# Changing a Nanobody Against an NPCBM/NEW2 Domain Protein from *Kribbella*

Target, the NPCBM/NEW2 domain-containing protein from *Kribbella*: MTLSKIFKYPDTWRDGRYDIADRKQVPGVGGLILGCGDLDPAILELRLANNFSKLKLEFGQSNSSESSDQTLAVRIDANGQYRDQKSVKLNQIAAFEIPVQKVNALKISVYLKETPDCGGFGSAEAVLTNMVLS

Starting nanobody, numbered sequentially along the chain: QVQLQESGGGLVQPGGSLRLSCAASGTAVSDLYLGWYRQAPGKERELVASITPGGRTKYAESVEGRFTISRDNVKNTLYLQMNSLKPEDTAMYYCRDLWNKSWGQGTQVTVSS

Modelled complex:
């Protein structure tokens, strides 16, 4: 049952408790998103092996993000096919509910929409929370 | 608690090289998400290079191909090898623990013809 068997995220992301929007100390996985836009997104993966029918999750930006004007883009692909994309600003939470019947692999791509320059000062801390598979 | 101390800055001619060091204490550099930043006069600090705990590196476009970030796990030290230096690289350089957002004190690099 552990998420760690099926959920892979970059080594720059950490389990922890995060403040997002008006919520305090929410358990989740967070990671610093630097520039490069969609050319070098952070990739999180779920290896579902056709064992589930629904995925729910939420994304936000940590209130400790250094840049308050950044927009995160969050894109979900299942079995290599586009499913959904949402944008998240500092005080927002994006909720996803994705049917995953017959889905073996799901990919979540996270990047900064307005910061195409790799290594620019712009950054945001993305937080994934409330992940439920059923 | 991580403490960071930069060294290795100085005056160099265009086309020259310098290696900056950042000695870390309190935590192994292989367990940190580390970066080098710089701040030129009148400008905001900018990320120059980063290295993940697993050793994956990223570079700002302005320095890619000329600068190399690395670390020595035995000496517990982060490095920035800077080659083919240009006057535009003149700045105060800082190492940073990106997760805990802590900074070193900085070391000045001046590239002057």
């Amino acid at each position: 049952m552990t998420l760690s068997k099926i959920f892979k995220y970059p080594d720059t992301w950490r389990d922890g408790r995060y403040d997002i929007a008006d919520r305090k100390q929410v358990p989740g996985v967070g990671g610093l998103i630097l520039g490069c836009g969609d050319l070098d997104p952070a990739i999180l993966e779920l290896r579902l092996a056709n064992n589930f029918s629904k995925l729910k999750l939420e994304f936000g930006q940590s209130n400790s993000s250094e840049s308050s004007d950044q927009t995160l883009a969050v894109r979900i692909d299942a079995n290599g096919q586009y499913r959904d994309q949402k944008s998240v600003k500092l005080n927002q939470i994006a909720a996803f509910e994705i049917p995953v019947q017959k889905v073996n692999a799901l990919k979540i791509s996270v990047y900064l929409k307005e910061t195409p320059d790799c290594g620019g000062f712009g950054s945001a801390e993305a937080v994934l929370t409330n992940m439920v598979l059923s | 608690q991580v403490q960071l101390q930069e060294s290795g800055g100085g005056l160099v001619q265009p086309g020259g090289s310098l290696r900056l060091s950042c000695a870390a204490s309190g935590t192994a550099v292989s367990d940190l998400y580390l970066g080098w930043y710089r701040q030129a006069p009148g400008k905001e600090r900018e990320l120059v290079a980063s290295i993940t705990p697993g050793g994956r590196t990223k570079y700002a476009e302005s320095v890619e191909g000329r600068f190399t970030i690395s670390r020595d796990n035995v000496k517990n030290t982060l490095y920035l090898q800077m080659n083919s230096l240009k006057p535009e690289d003149t700045a105060m350089y800082y190492c940073r623990d990106l997760w805990n957002k802590s900074w070193g004190q900085g070391t000045q690099v001046t590239v002057s013809s």

Every structure, contact and binding outcome described here comes from computational prediction, not from laboratory measurement.

1. The first variant carries V29I/P53I/G54S/W99R. In the starting design, the first reference, V29 in CDR1 has no steady target contact. In CDR2, P53 packs against target D11, and the backbone of G54 hydrogen-bonds to the same residue. In CDR3, the W99 side chain hydrogen-bonds to the backbone of target T12 and packs against T12 and R14. The variant is predicted to destabilize the complex, so the reference stays. The model settles on no reliable placement, so no new contacts can be read. W99R may matter most, since it swaps a broad aromatic for a positive charge near the positively charged R14, but the four changes are not separated.

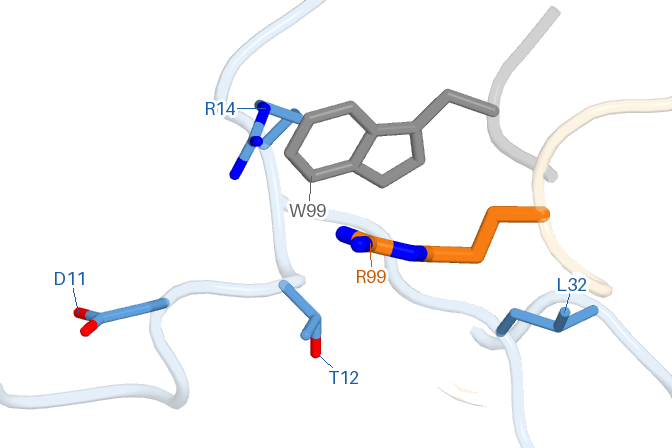
W99R with target residues D11, T12, R14 and L32; the old side chain is gray, the new one orange and the target's residues blue. These views use one predicted model apiece and draw its polar contacts as dashes; the text goes by what most predictions agree on, which may be fewer bonds.

2. The next variant is Y33N/P53I, on the same reference. Y33, in CDR1, packs against target T12 and L32, while P53 lies against D11. This pair, too, is predicted to destabilize the complex, and the starting design remains the reference. Again the binding mode is uncertain. Asparagine is smaller and more polar than tyrosine, which probably suits L32 poorly, though P53I could share the blame.

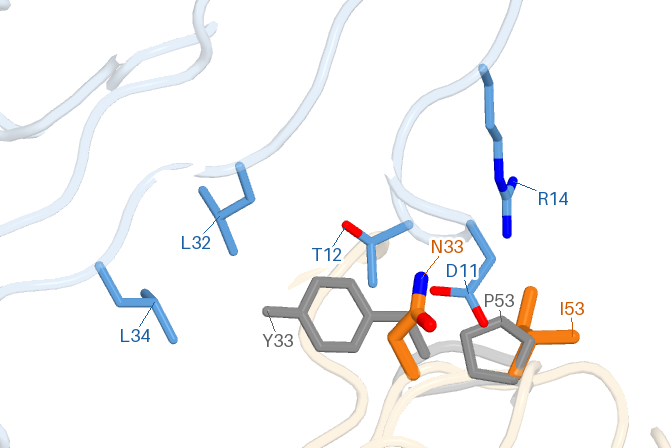
Y33N and P53I, with target residues D11, T12, R14, L32 and L34.

3. Here the changes are Y33D/T52D/R96K/K101S. Y33 packs on target T12 and L32. T52, in CDR2, hydrogen-bonds to D11 and packs on T12. In CDR3, R96 forms a salt bridge with E66, and the K101 side chain hydrogen-bonds to the backbone of S64. The combination is predicted to destabilize the complex, and the reference is unchanged. No dependable pose emerges. One likely problem is T52D, which brings a negative charge to a site beside the negatively charged D11.

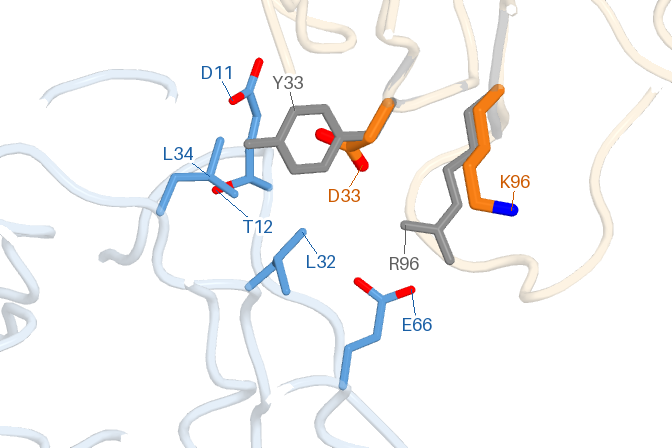
Y33D and R96K laid onto the earlier design's pose, with target residues D11, T12, L32, L34 and E66.

4. This variant combines Y33F/P53R/G54S/K58I. Before the change, Y33 packs on target T12 and L32, P53 packs on D11, the G54 backbone hydrogen-bonds to D11, and K58 in CDR2 forms a salt bridge with D40. The variant is predicted to stabilize the complex, and all four changes carry forward in the new reference. F33 keeps the contacts with T12 and L32. R53 only grazes D11, whereas S54 retains the backbone hydrogen bond and adds one from its side chain. I58 gives up the salt bridge and packs on C36 and L39. Elsewhere, T52 now packs on D11, R56 forms a salt bridge with it, and L98 packs on L34. The denser contact around D11, including a new opposite-charge pair, probably helps, but no single change can claim the gain.

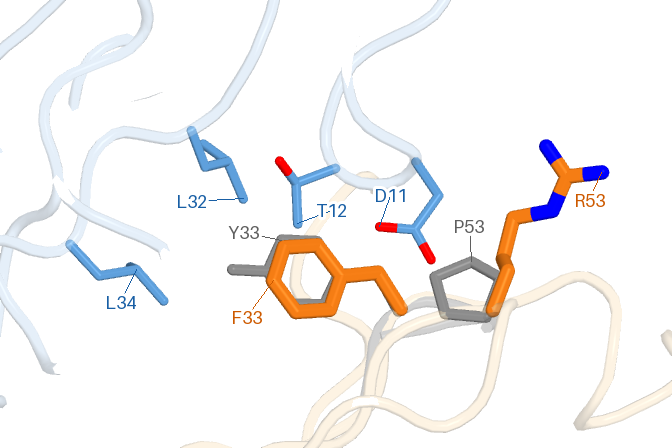
Y33F and P53R, with target residues D11, T12, L32 and L34.

5. A single change, I58K, puts lysine back at position 58. In the reference, I58 packs on target C36 and L39. The variant is predicted to strongly destabilize the complex, so I58 stays. The model finds no trustworthy pose. Lysine occupies this position in the starting design, where it pairs with D40, so it is not inherently unsuitable; the contacts do not explain why it fares so badly here.

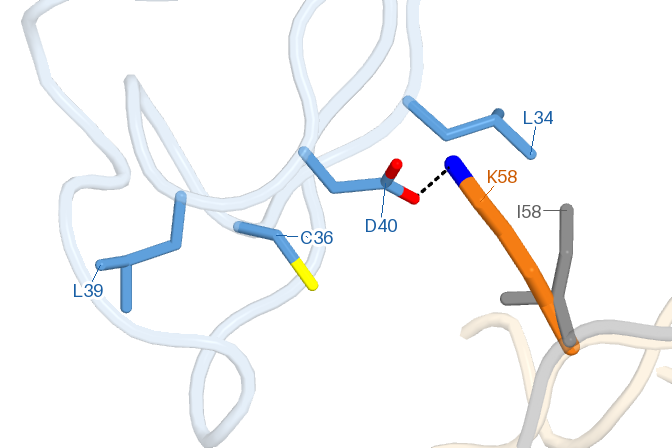
I58K, with target residues L34, C36, L39 and D40.

6. The variant R53Y/Y59H/R96K/L98I alters two loops. In CDR2, R53 lightly touches target D11 and Y59 lightly touches C118. In CDR3, R96 is salt-bridged to E66, and L98 packs on L32 and L34. Together the changes are predicted to strongly destabilize the complex, and none is kept. The predicted placement is unreliable. R53Y removes a positive charge close to D11, a plausible contributor, but the effects of the four changes remain entangled.

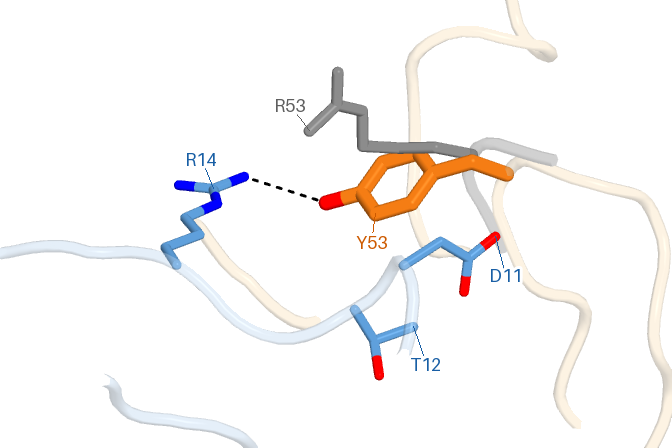
R53Y, with target residues D11, T12 and R14.

7. Next comes R56S/L98F. R56, in CDR2, forms a salt bridge with target D11, and L98 packs on L32 and L34. The prediction is that this pair strongly destabilizes the complex; the reference keeps both original residues. No contacts can be assigned with confidence. Serine has no charge with which to replace the pairing to D11, which may account for much of the loss, though L98F is not tested apart from it.

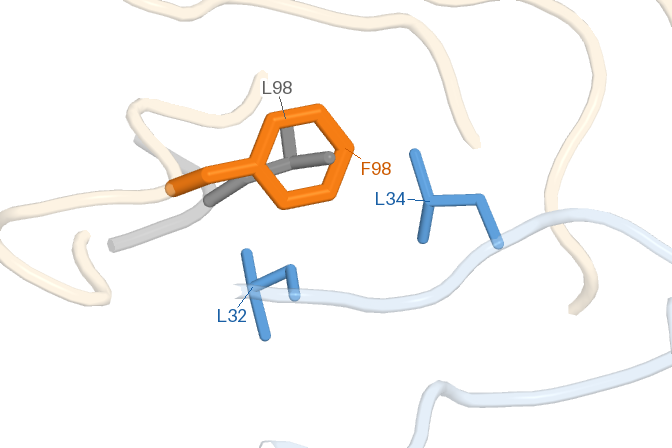
L98F, with target residues L32 and L34.

8. S50L/I58K revisits lysine at position 58, now with a second CDR2 change. S50 makes slight contact with target L34, and I58 packs on C36 and L39. This variant is predicted to stabilize the complex and becomes the reference, with L50 and K58 carried forward. L50 lightly touches L34, C36, L39 and C118, while K58 packs on C36, L39 and C118. F33 also gains packing on L34, and S54 gains packing on D11, although L47 loses its backbone-to-backbone hydrogen bond with G119. Since I58K alone does poorly on the same background, adding S50L makes the difference, probably by placing a nonpolar side chain near L34 and L39. S50L without I58K remains untested.

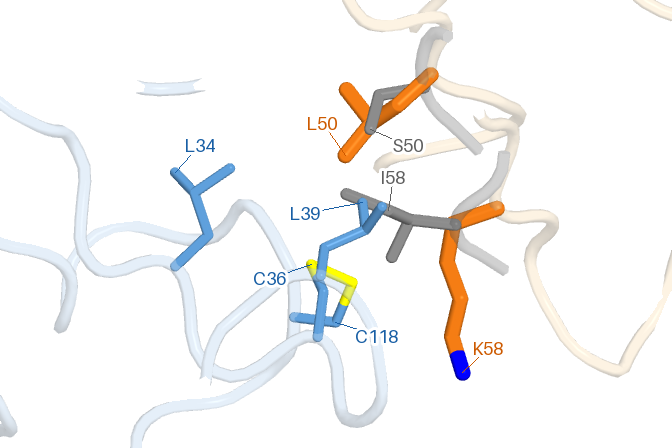
S50L and I58K, with target residues L34, C36, L39 and C118.

9. R56W/K58V/L98S/W99S changes four contact residues at once. R56 forms a salt bridge with target D11, hydrogen-bonds through its side chain to the backbone of D38, and packs on L39. K58 packs on C36, L39 and C118, and L98 on L34. W99 hydrogen-bonds to the backbone of T12 and packs on T12, R14 and L32. The variant is predicted to strongly destabilize the complex, leaving the reference in place. The pose is not resolved with confidence. Losing the charge of R56 and the nonpolar bulk of L98 and W99 offers a reasonable explanation, without showing which loss matters most.

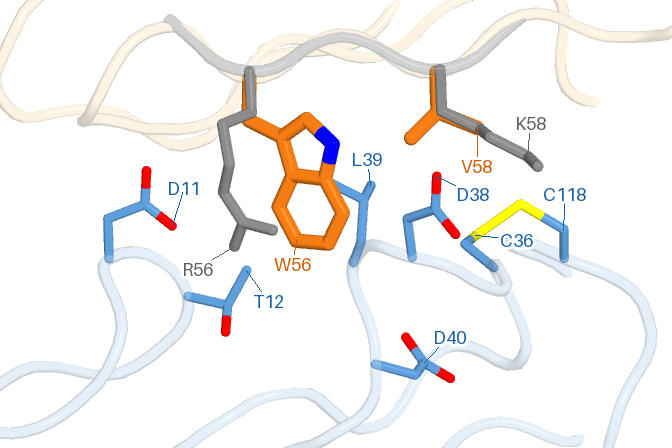
R56W and K58V laid onto the earlier design's pose, with target residues D11, T12, C36, D38, L39, D40 and C118.

10. N100W is a lone change in CDR3, where N100 hydrogen-bonds to target R14. It is predicted to strongly destabilize the complex, and N100 is retained. The new side chain has no reliably predicted contacts. Tryptophan is far bulkier than asparagine, so it may not fit where the smaller polar side chain does.

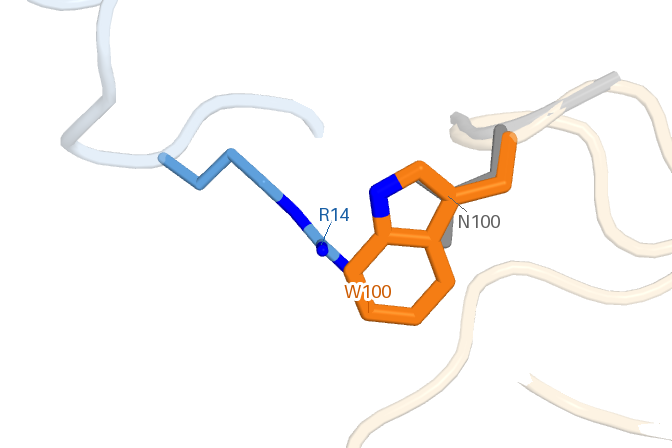
N100W, with target residue R14.

11. F33H tests another aromatic ring in CDR1. F33 packs on target T12, L32 and L34. The variant is predicted to strongly destabilize the complex, so phenylalanine remains in the reference. The model gives no secure binding pose. Histidine is aromatic but more polar than phenylalanine, and that polarity is probably a poor match for the two leucines.

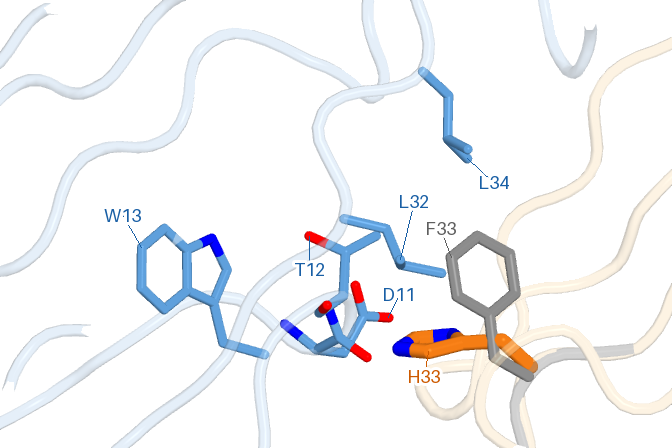
F33H laid onto the earlier design's pose, with target residues D11, T12, W13, L32 and L34.

12. F33E places an acidic side chain at the same position, in place of the ring that packs on target T12, L32 and L34. This, too, is predicted to strongly destabilize the complex, and F33 stays. Here the pose shifts: E33 has no steady target contact, K58 no longer packs on C36 or C118, and W99 loses its hydrogen bond to the backbone of T12 while picking up packing on Y18 and G31. A negative charge is likely ill-suited to the nonpolar surface of L32 and L34.

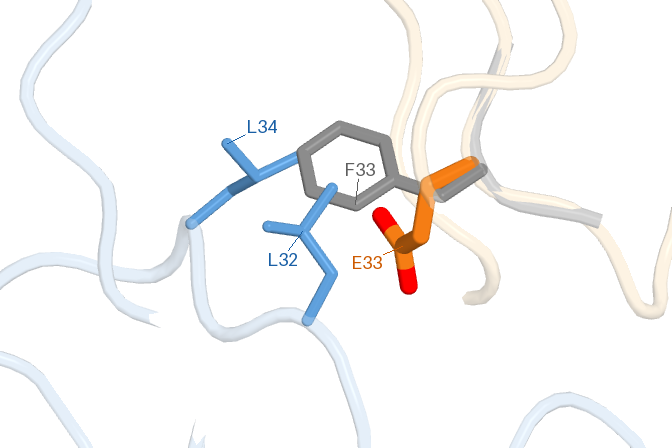
F33E in the new pose, with the old binder laid onto it and target residues L32 and L34.

13. T52Y enlarges a CDR2 side chain that hydrogen-bonds to target D11 and packs on D11 and L39. The change is predicted to strongly destabilize the complex; T52 is kept. No new contacts can be trusted. Tyrosine also has a hydroxyl group, so its much greater size is the more likely difficulty.

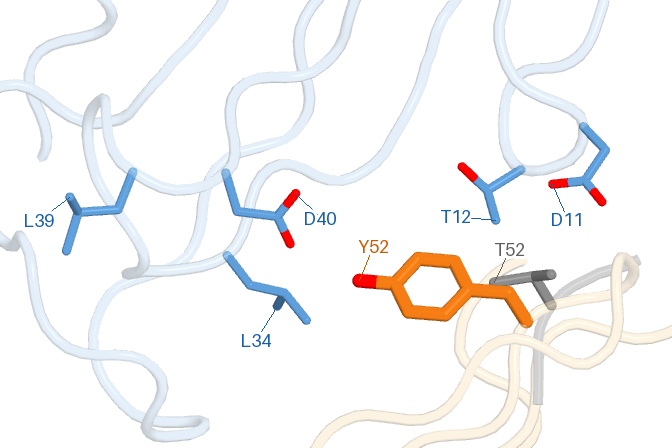
T52Y, with target residues D11, T12, L34, L39 and D40.

14. S54G returns position 54 to glycine. In the reference, S54 hydrogen-bonds to target D11 through both its backbone and its side chain, and also packs on it. The variant is predicted to stabilize the complex, and G54 enters the reference. Only the backbone hydrogen bond to D11 remains at this position, and K58 loses its packing on C118. The contacts do not explain the gain, since the favored variant has fewer of them.

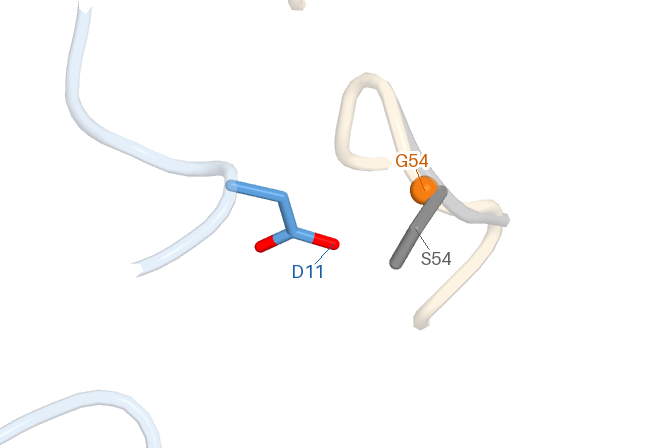
S54G, with target residue D11.

15. G54N/G55S adds side chains to two neighboring glycines in CDR2. The G54 backbone hydrogen-bonds to target D11, and G55 touches D11 lightly. The pair is predicted to destabilize the complex, so both glycines stay. N54 keeps the backbone hydrogen bond and adds a side-chain hydrogen bond and packing on D11, while S55 has no steady contact. L47 regains its backbone-to-backbone hydrogen bond with G119 and L98 packs on L32, but Y37 loses its hydrogen bond to the backbone of G119, L47 its packing on C118, and T52 its packing on T12. These scattered losses may outweigh the local gain at D11.

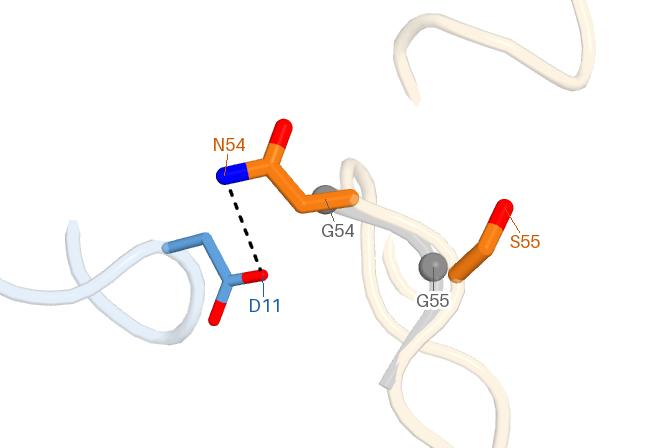
G54N and G55S, with target residue D11.

16. The variant F33L/R56P/R96S/K101L touches all three CDRs. F33 packs on target T12, L32 and L34. R56 forms a salt bridge with D11 and packs on L39, R96 pairs with E66, and K101 pairs with E125. The set is predicted to strongly destabilize the complex, and the reference is unchanged. No firm pose is found. Three positive charges that face acidic target residues disappear together, a likely source of the loss, although F33L may add to it.

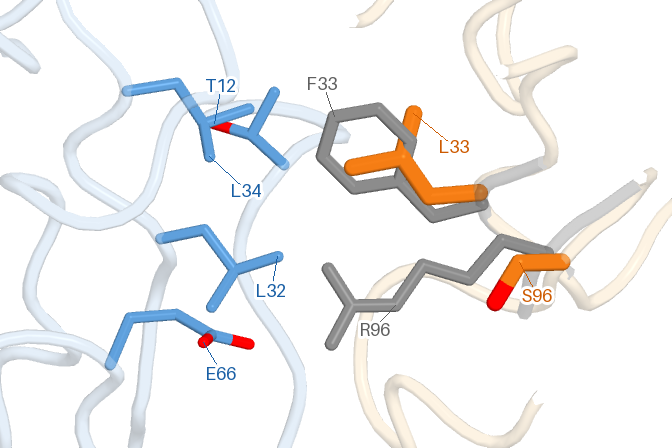
F33L and R96S laid onto the earlier design's pose, with target residues T12, L32, L34 and E66.

17. T52E/R96K joins an acidic change in CDR2 to a conservative one in CDR3. T52 hydrogen-bonds to target D11 and packs on D11, T12 and L39, while R96 forms a salt bridge with E66. The pair is predicted to strongly destabilize the complex, and neither change is adopted. The interface cannot be read reliably. Glutamate probably repels D11, and R96K at least preserves the positive charge, but the two effects are not isolated.

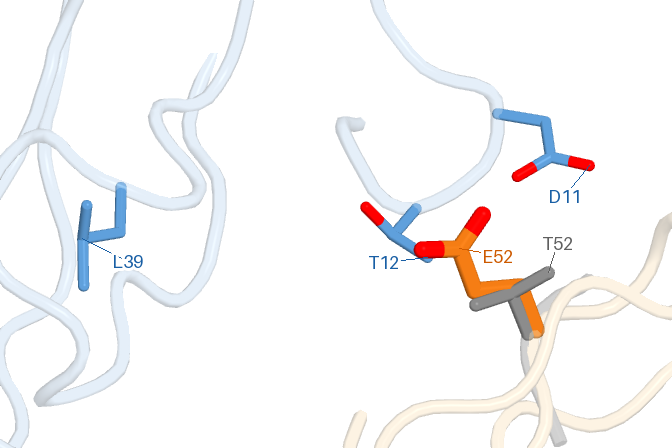
T52E, with target residues D11, T12 and L39.

The best design overall is the reference set by S54G. It differs from the starting nanobody by Y33F/S50L/P53R and is predicted to strongly stabilize the complex relative to it.

Final design: QVQLQESGGGLVQPGGSLRLSCAASGTAVSDLFLGWYRQAPGKERELVALITRGGRTKYAESVEGRFTISRDNVKNTLYLQMNSLKPEDTAMYYCRDLWNKSWGQGTQVTVSS

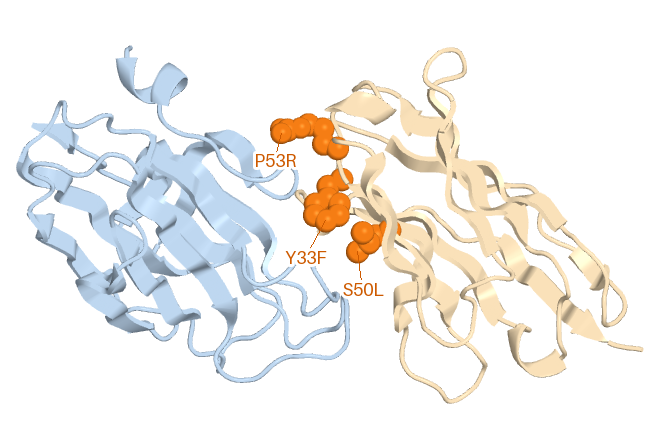
The whole final complex, with the target pale blue, the binder pale orange and the side chains that differ from the start shown as orange spheres.

What does this target want from a binder? The predictions favor a nonpolar aromatic at position 33, against target T12, L32 and L34. Histidine and glutamate fail there on their own; asparagine, aspartate and leucine fail only in combinations.

Around D11, they favor a compact, uncharged T52, a positively charged R56 and a glycine at 54 whose backbone makes the hydrogen bond. Tyrosine at 52 fails alone, and acidic residues there fail in company. Every replacement of R56 fails, always alongside other changes. R53 belongs to the best design, but its own contribution is not isolated. More contact with D11 is not automatically better, as S54G shows.

Near C36 and L39, L50 and K58 work as a pair: lysine at 58 fails on the improved background until leucine arrives at 50. Neighboring positions are therefore best judged together.

In CDR3, the favored pattern is R96 facing E66, L98 on L34, W99 against T12, W13, R14 and L32, N100 bonded to R14, and K101 facing E125. Of these, only N100 is tested alone, where tryptophan fails. Replacements at the other four, even the mild R96K, appear only in unsuccessful combinations, so keeping the original residues is the cautious choice rather than a proven need.

In short, the predictions favor nonpolar side chains over the target's leucines and positive charges opposite its acids, and they advise against acidic groups near D11 and added bulk at positions 52 and 100.